Editing a nanobody against a Bradyrhizobium DUF6636 protein

The starting design is a nanobody that rests its CDR loops mainly on the strands of a DUF6636 domain-containing protein from Bradyrhizobium. Every structure and every effect on binding here comes from computation, not experiment. Residues are numbered sequentially along each chain, not by an antibody scheme.

The target, possibly one domain of the full protein: MVCQFYTDNGQGVLRCDIMNMETRPRRPADCDLDYGHAFEMSAKGNAERICTGDTVMDPSLPVLAYGEVWRRAGFTCRSEQAGLTCFNAMQHGFSLARGKQELF

The starting nanobody: QVQLQESGGGLVQAGGSLRLSCAASGSISNINSSGWYRQAPGKEREFVATILSIGIIFYADSVKGRFTISRDNAKNTVYLQMNSLKPEDTAVYYCAVVVSLDDDDDDLERYWGQGTQVTVSS

Predicted structure:
Amino acid sequence: MVCQFYTDNGQGVLRCDIMNMETRPRRPADCDLDYGHAFEMSAKGNAERICTGDTVMDPSLPVLAYGEVWRRAGFTCRSEQAGLTCFNAMQHGFSLARGKQELF
Amino acid sequence: QVQLQESGGGLVQAGGSLRLSCAASGSISNINSSGWYRQAPGKEREFVATILSIGIIFYADSVKGRFTISRDNAKNTVYLQMNSLKPEDTAVYYCAVVVSLDDDDDDLERYWGQGTQVTVSS
Repeated sequence: MVCQFYTDNGQGVLRCDIMNMETRPRRPADCDLDYGHAFEMSAKGNAERICTGDTVMDPSLPVLAYGEVWRRAGFTCRSEQAGLTCFNAMQHGFSLARGKQELF
Repeated sequence: QVQLQESGGGLVQAGGSLRLSCAASGSISNINSSGWYRQAPGKEREFVATILSIGIIFYADSVKGRFTISRDNAKNTVYLQMNSLKPEDTAVYYCAVVVSLDDDDDDLERYWGQGTQVTVSS
């Protein structure tokens, strides 16, 4: 998994891609691009699986050992044996593993 | 619709312990997370602890090592064990759950309990 932090109109945004999934979700009718691999959240908003054809090209997160935590601009990501969990200061976020991707 | 009922609050001396419970009922088939938040007078509501459906747990730094979140899935109940309580822990404690409204987790809804008062005297 690769993640990029960037700023959009002064608000922090975290984007993470998971390329190796056991099961892909059903593509929404209004999405003409690749769907399933990309997850995004703003610093205070809900996390979403987004409709996009690109991938993270310039990751901001280093490779984390299990139990290691990365923090930036109110975002927190923690590496687990199964995958990566990221959330914002409002505790909205996503948990990304090969077997399941879950928004919270 | 989801209803949440907190219990277990009260008055305790500093250094003491309390255990909060939050029972969920209603349309509860897809709870993605359960957690505890608190709000002291004149302050914004702050995060305390959360447990994800997959078992991953997070704590606020201010309570780490003193508070323990757990759940009983058979009873749809989440607990907060609060040890080594401090006057700074005085607040109304709210439980909250996040429910997925569809199988794709594209539509989430957050529900809150009415809150239970915890008062820690010095």

In CDR2, F58 lies against target R78, T85 and F87. L52, along with V98 and L108 of CDR3, gathers around target F104, while N32 of CDR1 meets target E102 and L103. Each mutant is made from and compared with the incumbent, the best design so far. Residues belong to the binder unless marked as the target's.

The first mutant, N32G with L52P and I56E, is a far poorer predicted binder. N32 had hydrogen bonded to the backbone of target L103, L52 had touched target F104, and I56 had leaned on target E80. Glycine removes a side chain, proline constrains the backbone, and glutamate brings like charges together. Any of these could explain why no reliable pose emerges.

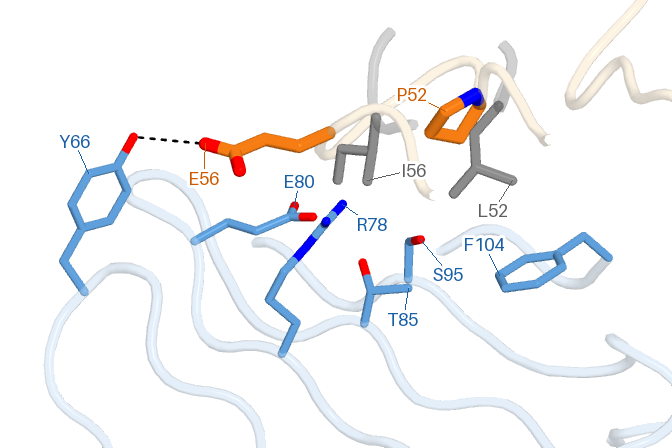
I56E and L52P near target R78, E80 and F104, with old side chains gray, new ones orange and target residues blue. Dashes in these pictures mark polar contacts in a single prediction; the discussion ignores those that don't recur across predictions.

Combining I54K, D106L and R110T also gives a much poorer predicted binder, with uncertain placement. I54 in CDR2 only grazed the target, but in CDR3, D106 hydrogen bonded to target Y35 and R110 to target H92. Leucine's side chain cannot form such a bond, and threonine may be too short.

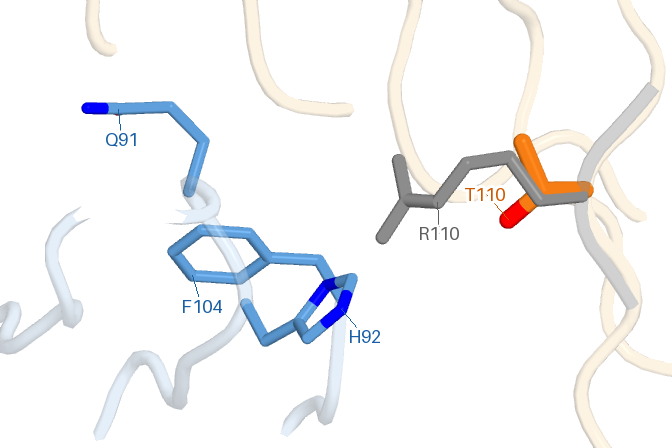
R110T, laid onto the earlier pose, with target Q91, H92 and F104.

R110L alone makes a far poorer predicted binder. Leucine gives up the arginine's hydrogen bond to target H92, and the mutant finds no dependable pose. In this setting, the long polar side chain seems to help anchor CDR3.

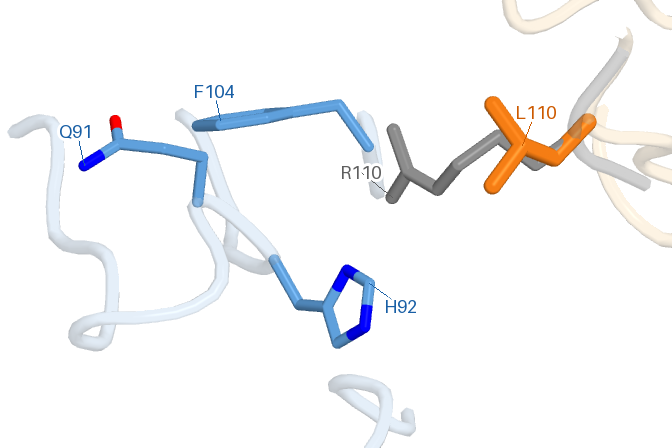
R110L, laid onto the earlier pose, beside target Q91, H92 and F104.

With I57T, F58Y and D106Y, the design is a poorer predicted binder, and its position is again unclear. I57 bonded to target R78 through its backbone, which threonine could do too. The hydroxyl added at 58 might fit badly against the target, or D106's bond to target Y35 might be missed.

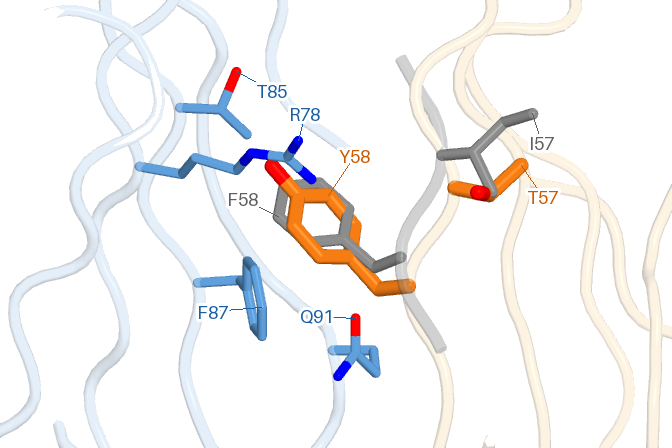
F58Y and I57T near target R78, T85 and F87.

S33A, in CDR1, yields a better predicted binder and becomes the incumbent. Serine and alanine both just brush target F104, while farther away R110 gains a hydrogen bond to target N46. Dropping a hydroxyl near an aromatic ring may be favorable, but the local contacts do not explain the gain.

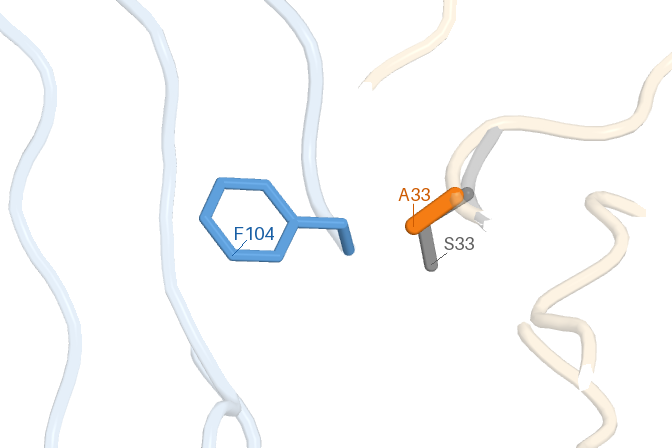
S33A beside target F104.

Adding N32K, I54S and R110L produces a better predicted binder, and all three edits carry forward. K32 trades asparagine's bond to the target L103 backbone for a salt bridge with target E102 and packing on target F104. S54 makes no lasting contact. L110 gives up arginine's bonds to target N46 and F104 and settles against target M90, a natural nonpolar partner.

The pose shifts as well. A33 and the backbone of G35 engage target Q91, and framework Y37 bonds to the backbone of target A89, while F47, S53 and I56 let go of target Q91, E102 and E80, respectively. No single edit can take the credit, but R110L, harmful alone in the starting design, evidently suits this new context.

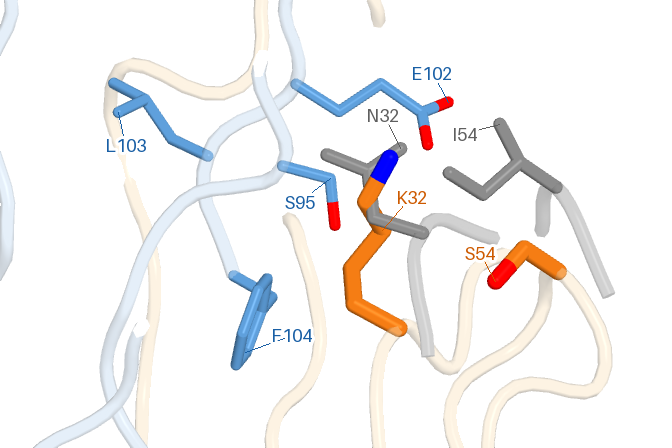
N32K and I54S with target S95, E102, L103 and F104.

The F58W mutant is a far poorer predicted binder. Phenylalanine sat among target T76, R78, T85 and F87, whereas tryptophan leaves the complex without a convincing arrangement. Both are aromatic, so the likely trouble is the size or shape of the double ring.

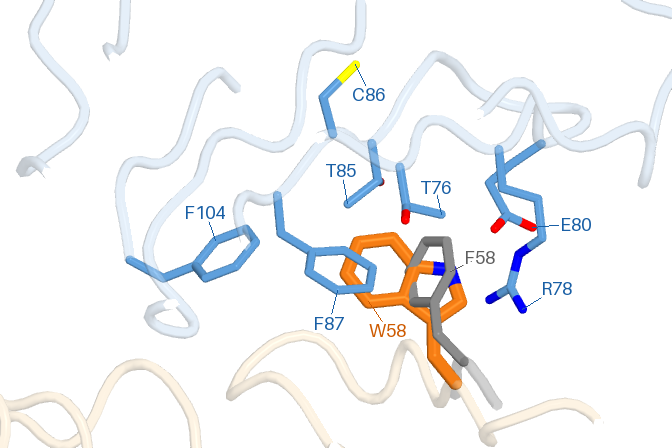
F58W among target T76, R78, T85 and F87.

D104T leaves predicted binding about unchanged, and the incumbent stays. Neither side chain at this CDR3 position keeps contact with the target, so removing the charge probably costs and earns little.

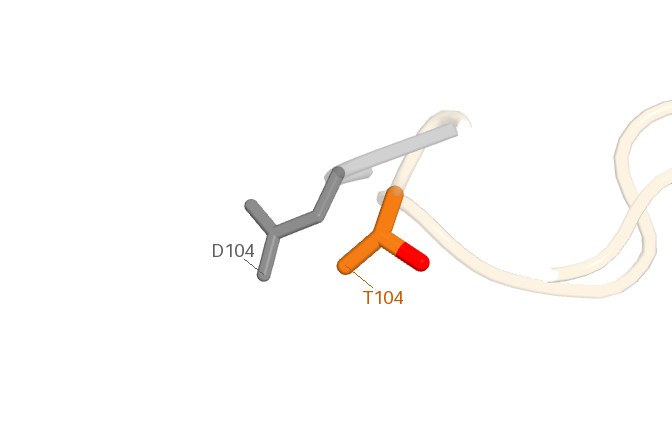
D104T, with no target residue near enough to draw.

A much poorer predicted binder results from L110Y. Tyrosine leaves target M90 to pack on target Q91, H92 and F104, bonding to H92 and the F104 backbone. That looks attractive locally, but G35 and Y37 lose their bonds to target Q91 and A89, and K32 comes off target F104. The larger ring appears to win its contacts at the expense of more valuable ones.

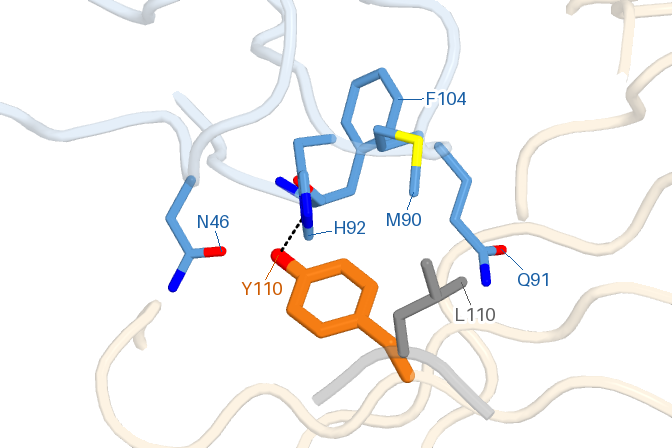
L110Y with target M90, Q91, H92 and F104.

Y59F, in CDR2, is a comparable predicted binder and is not kept. The hydrogen bond to target R71 comes from this residue's backbone, so it survives removal of the hydroxyl.

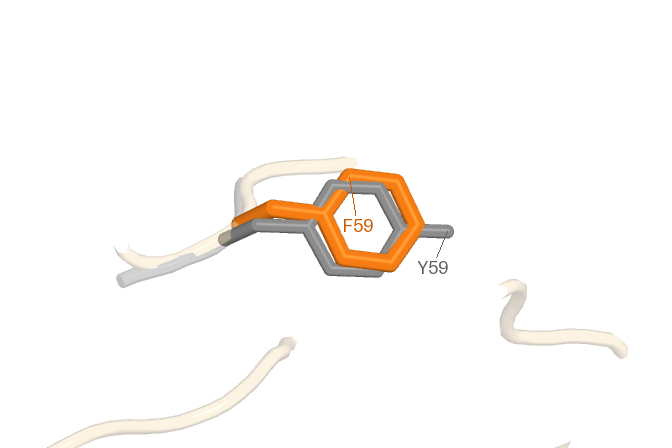
Y59F, with no target residue close enough to be shown.

S34R, I56V and F58M together make a far poorer predicted binder with no trustworthy pose. S34 only skimmed target Q91, and I56 was by now marginal too. Arginine may crowd the region around target Q91, and flexible methionine may be a weak substitute for the flat ring at 58, but the effects cannot be separated.

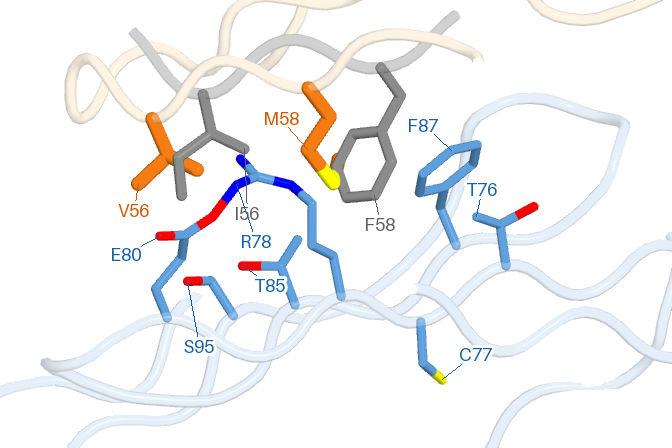
F58M and I56V near target T76, R78, E80, T85 and F87.

K32R is neither a better nor a poorer predicted binder to speak of, so lysine remains. Arginine keeps the packing on target F104 and exchanges the salt bridge for packing on target E102 and a bond to the target L103 backbone. Either long, basic side chain seems to suit this spot.

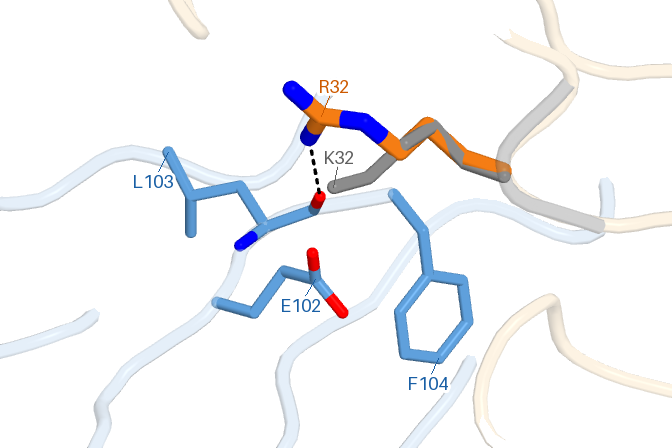
K32R beside target E102, L103 and F104.

The mutant carrying I57R, V98A and D105N is a far poorer predicted binder and cannot be placed with confidence. I57's bond to target R78 used the backbone, and asparagine should ease the repulsion between D105 and target E102. However, arginine adds positive charge near target R78, and alanine shrinks a side chain that touched target Q91, H92 and F104. Either could outweigh that relief.

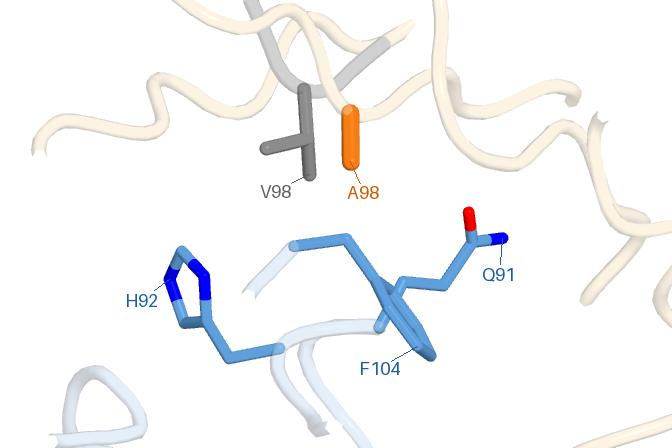
V98A with target Q91, H92 and F104.

K32F, G35L, I56Y and L110T likewise give a much poorer predicted binder without a settled pose. Phenylalanine cannot form K32's salt bridge to target E102, and threonine offers target M90 less nonpolar surface. The other edits add bulk, at the lightly touching I56 and at G35, whose backbone bonded to target Q91.

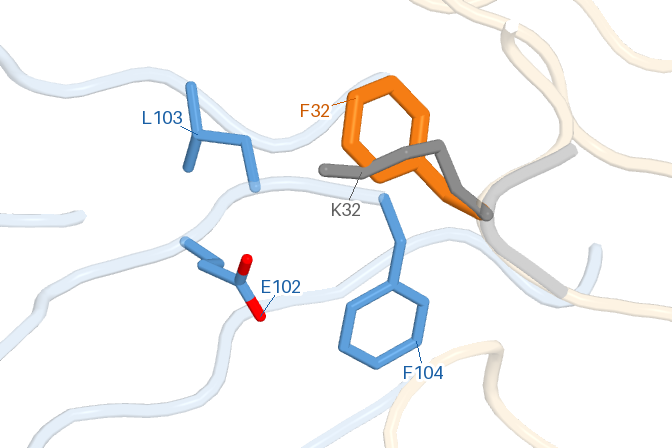
K32F, laid onto the earlier pose, with target E102, L103 and F104.

For G35H, I57L, V97Y and D105S, the result is a far poorer predicted binder with no clear placement. Leucine could preserve the backbone bond to target R78, and serine removes a charge near target E102. The new rings are more suspect, since both replace small residues next to target Q91 and may obstruct its approach.

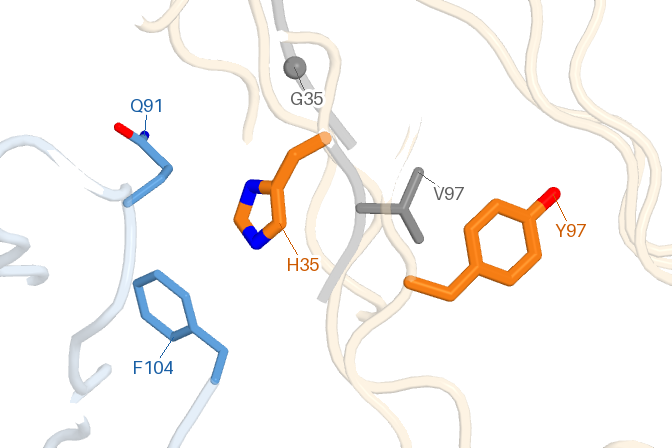
G35H and V97Y near target Q91 and F104.

G35K with D105F and L108Y is a far poorer predicted binder in a shifted pose. K35 bonds to the backbone of target Q91 and touches target F104, F105 reaches target R26, and framework E44 pairs with target K44. Yet Y108 keeps only target L103, losing leucine's packing on target F104 and its backbone bond to target N46. K32, A33 and Y37 also release target F104, Q91 and A89, respectively. The new contacts apparently do not repay the disruption.

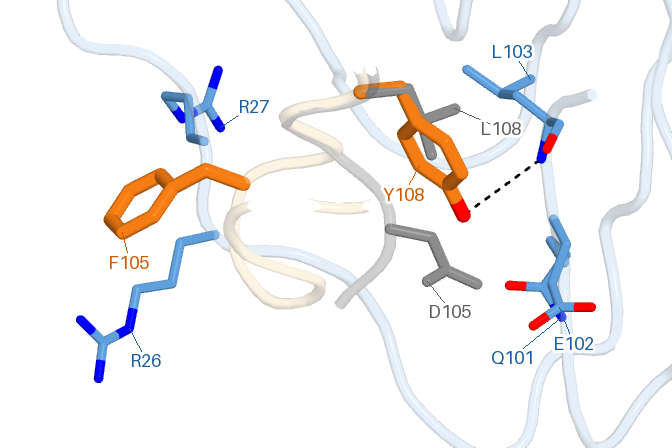
L108Y and D105F, with the old binder laid onto the new pose, near target R26, E102 and L103.

The CDR3 edits V98I, L101T, D107K and L108N make a better predicted binder, and all are kept. I98 meets target Q91, H92 and F104 as valine did, perhaps filling the space more fully. N108 retains the backbone bond to target N46 and contact with target F104, but no longer packs on target L103. Positions 101 and 107 stay clear of the target before and after. The contacts do not reveal which edit helps.

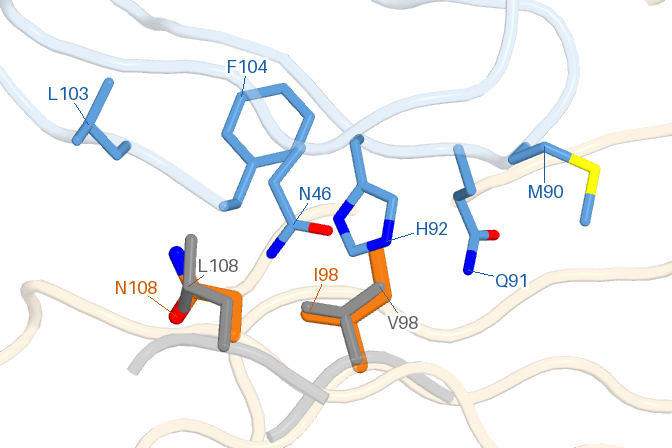
L108N and V98I with target N46, Q91, H92, L103 and F104.

This incumbent is the best design overall, a far better predicted binder than the start, though its modelled interface is only moderately certain. It carries N32K, S33A, I54S, V98I, L101T, D107K, L108N and R110L.

The final nanobody: QVQLQESGGGLVQAGGSLRLSCAASGSISNIKASGWYRQAPGKEREFVATILSSGIIFYADSVKGRFTISRDNAKNTVYLQMNSLKPEDTAVYYCAVIVSTDDDDDKNELYWGQGTQVTVSS

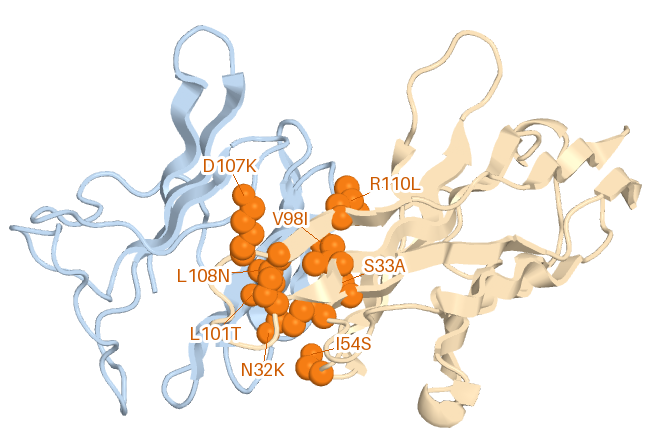
The final complex, target pale blue and binder pale orange, with side chains that differ from the start as orange spheres.

The predictions favor a binder that surrounds target Q91 and F104. Around target Q91, that means small residues at 33 and 35, with hydrogen bonds from Y37, T50 and the backbones of G35 and A96. Target F104 takes aliphatic packing from L52 and I98, while lysine or arginine at 32 lies between it and target E102. In this pose, target M90 is met by leucine at 110 and framework W112. Phenylalanine is favored at 58, against target T76, R78, T85 and F87, flanked by backbone bonds from 57 and 59 and a salt bridge from D61 to target R71.

The predictions argue against tryptophan at 58 and tyrosine at 110. They also discourage bulk at 34, 35 and 97 and shrinking 98, although those edits appear only in combinations. Above all, they favor preserving the bonds around target Q91 and A89 over gaining new contacts that displace them.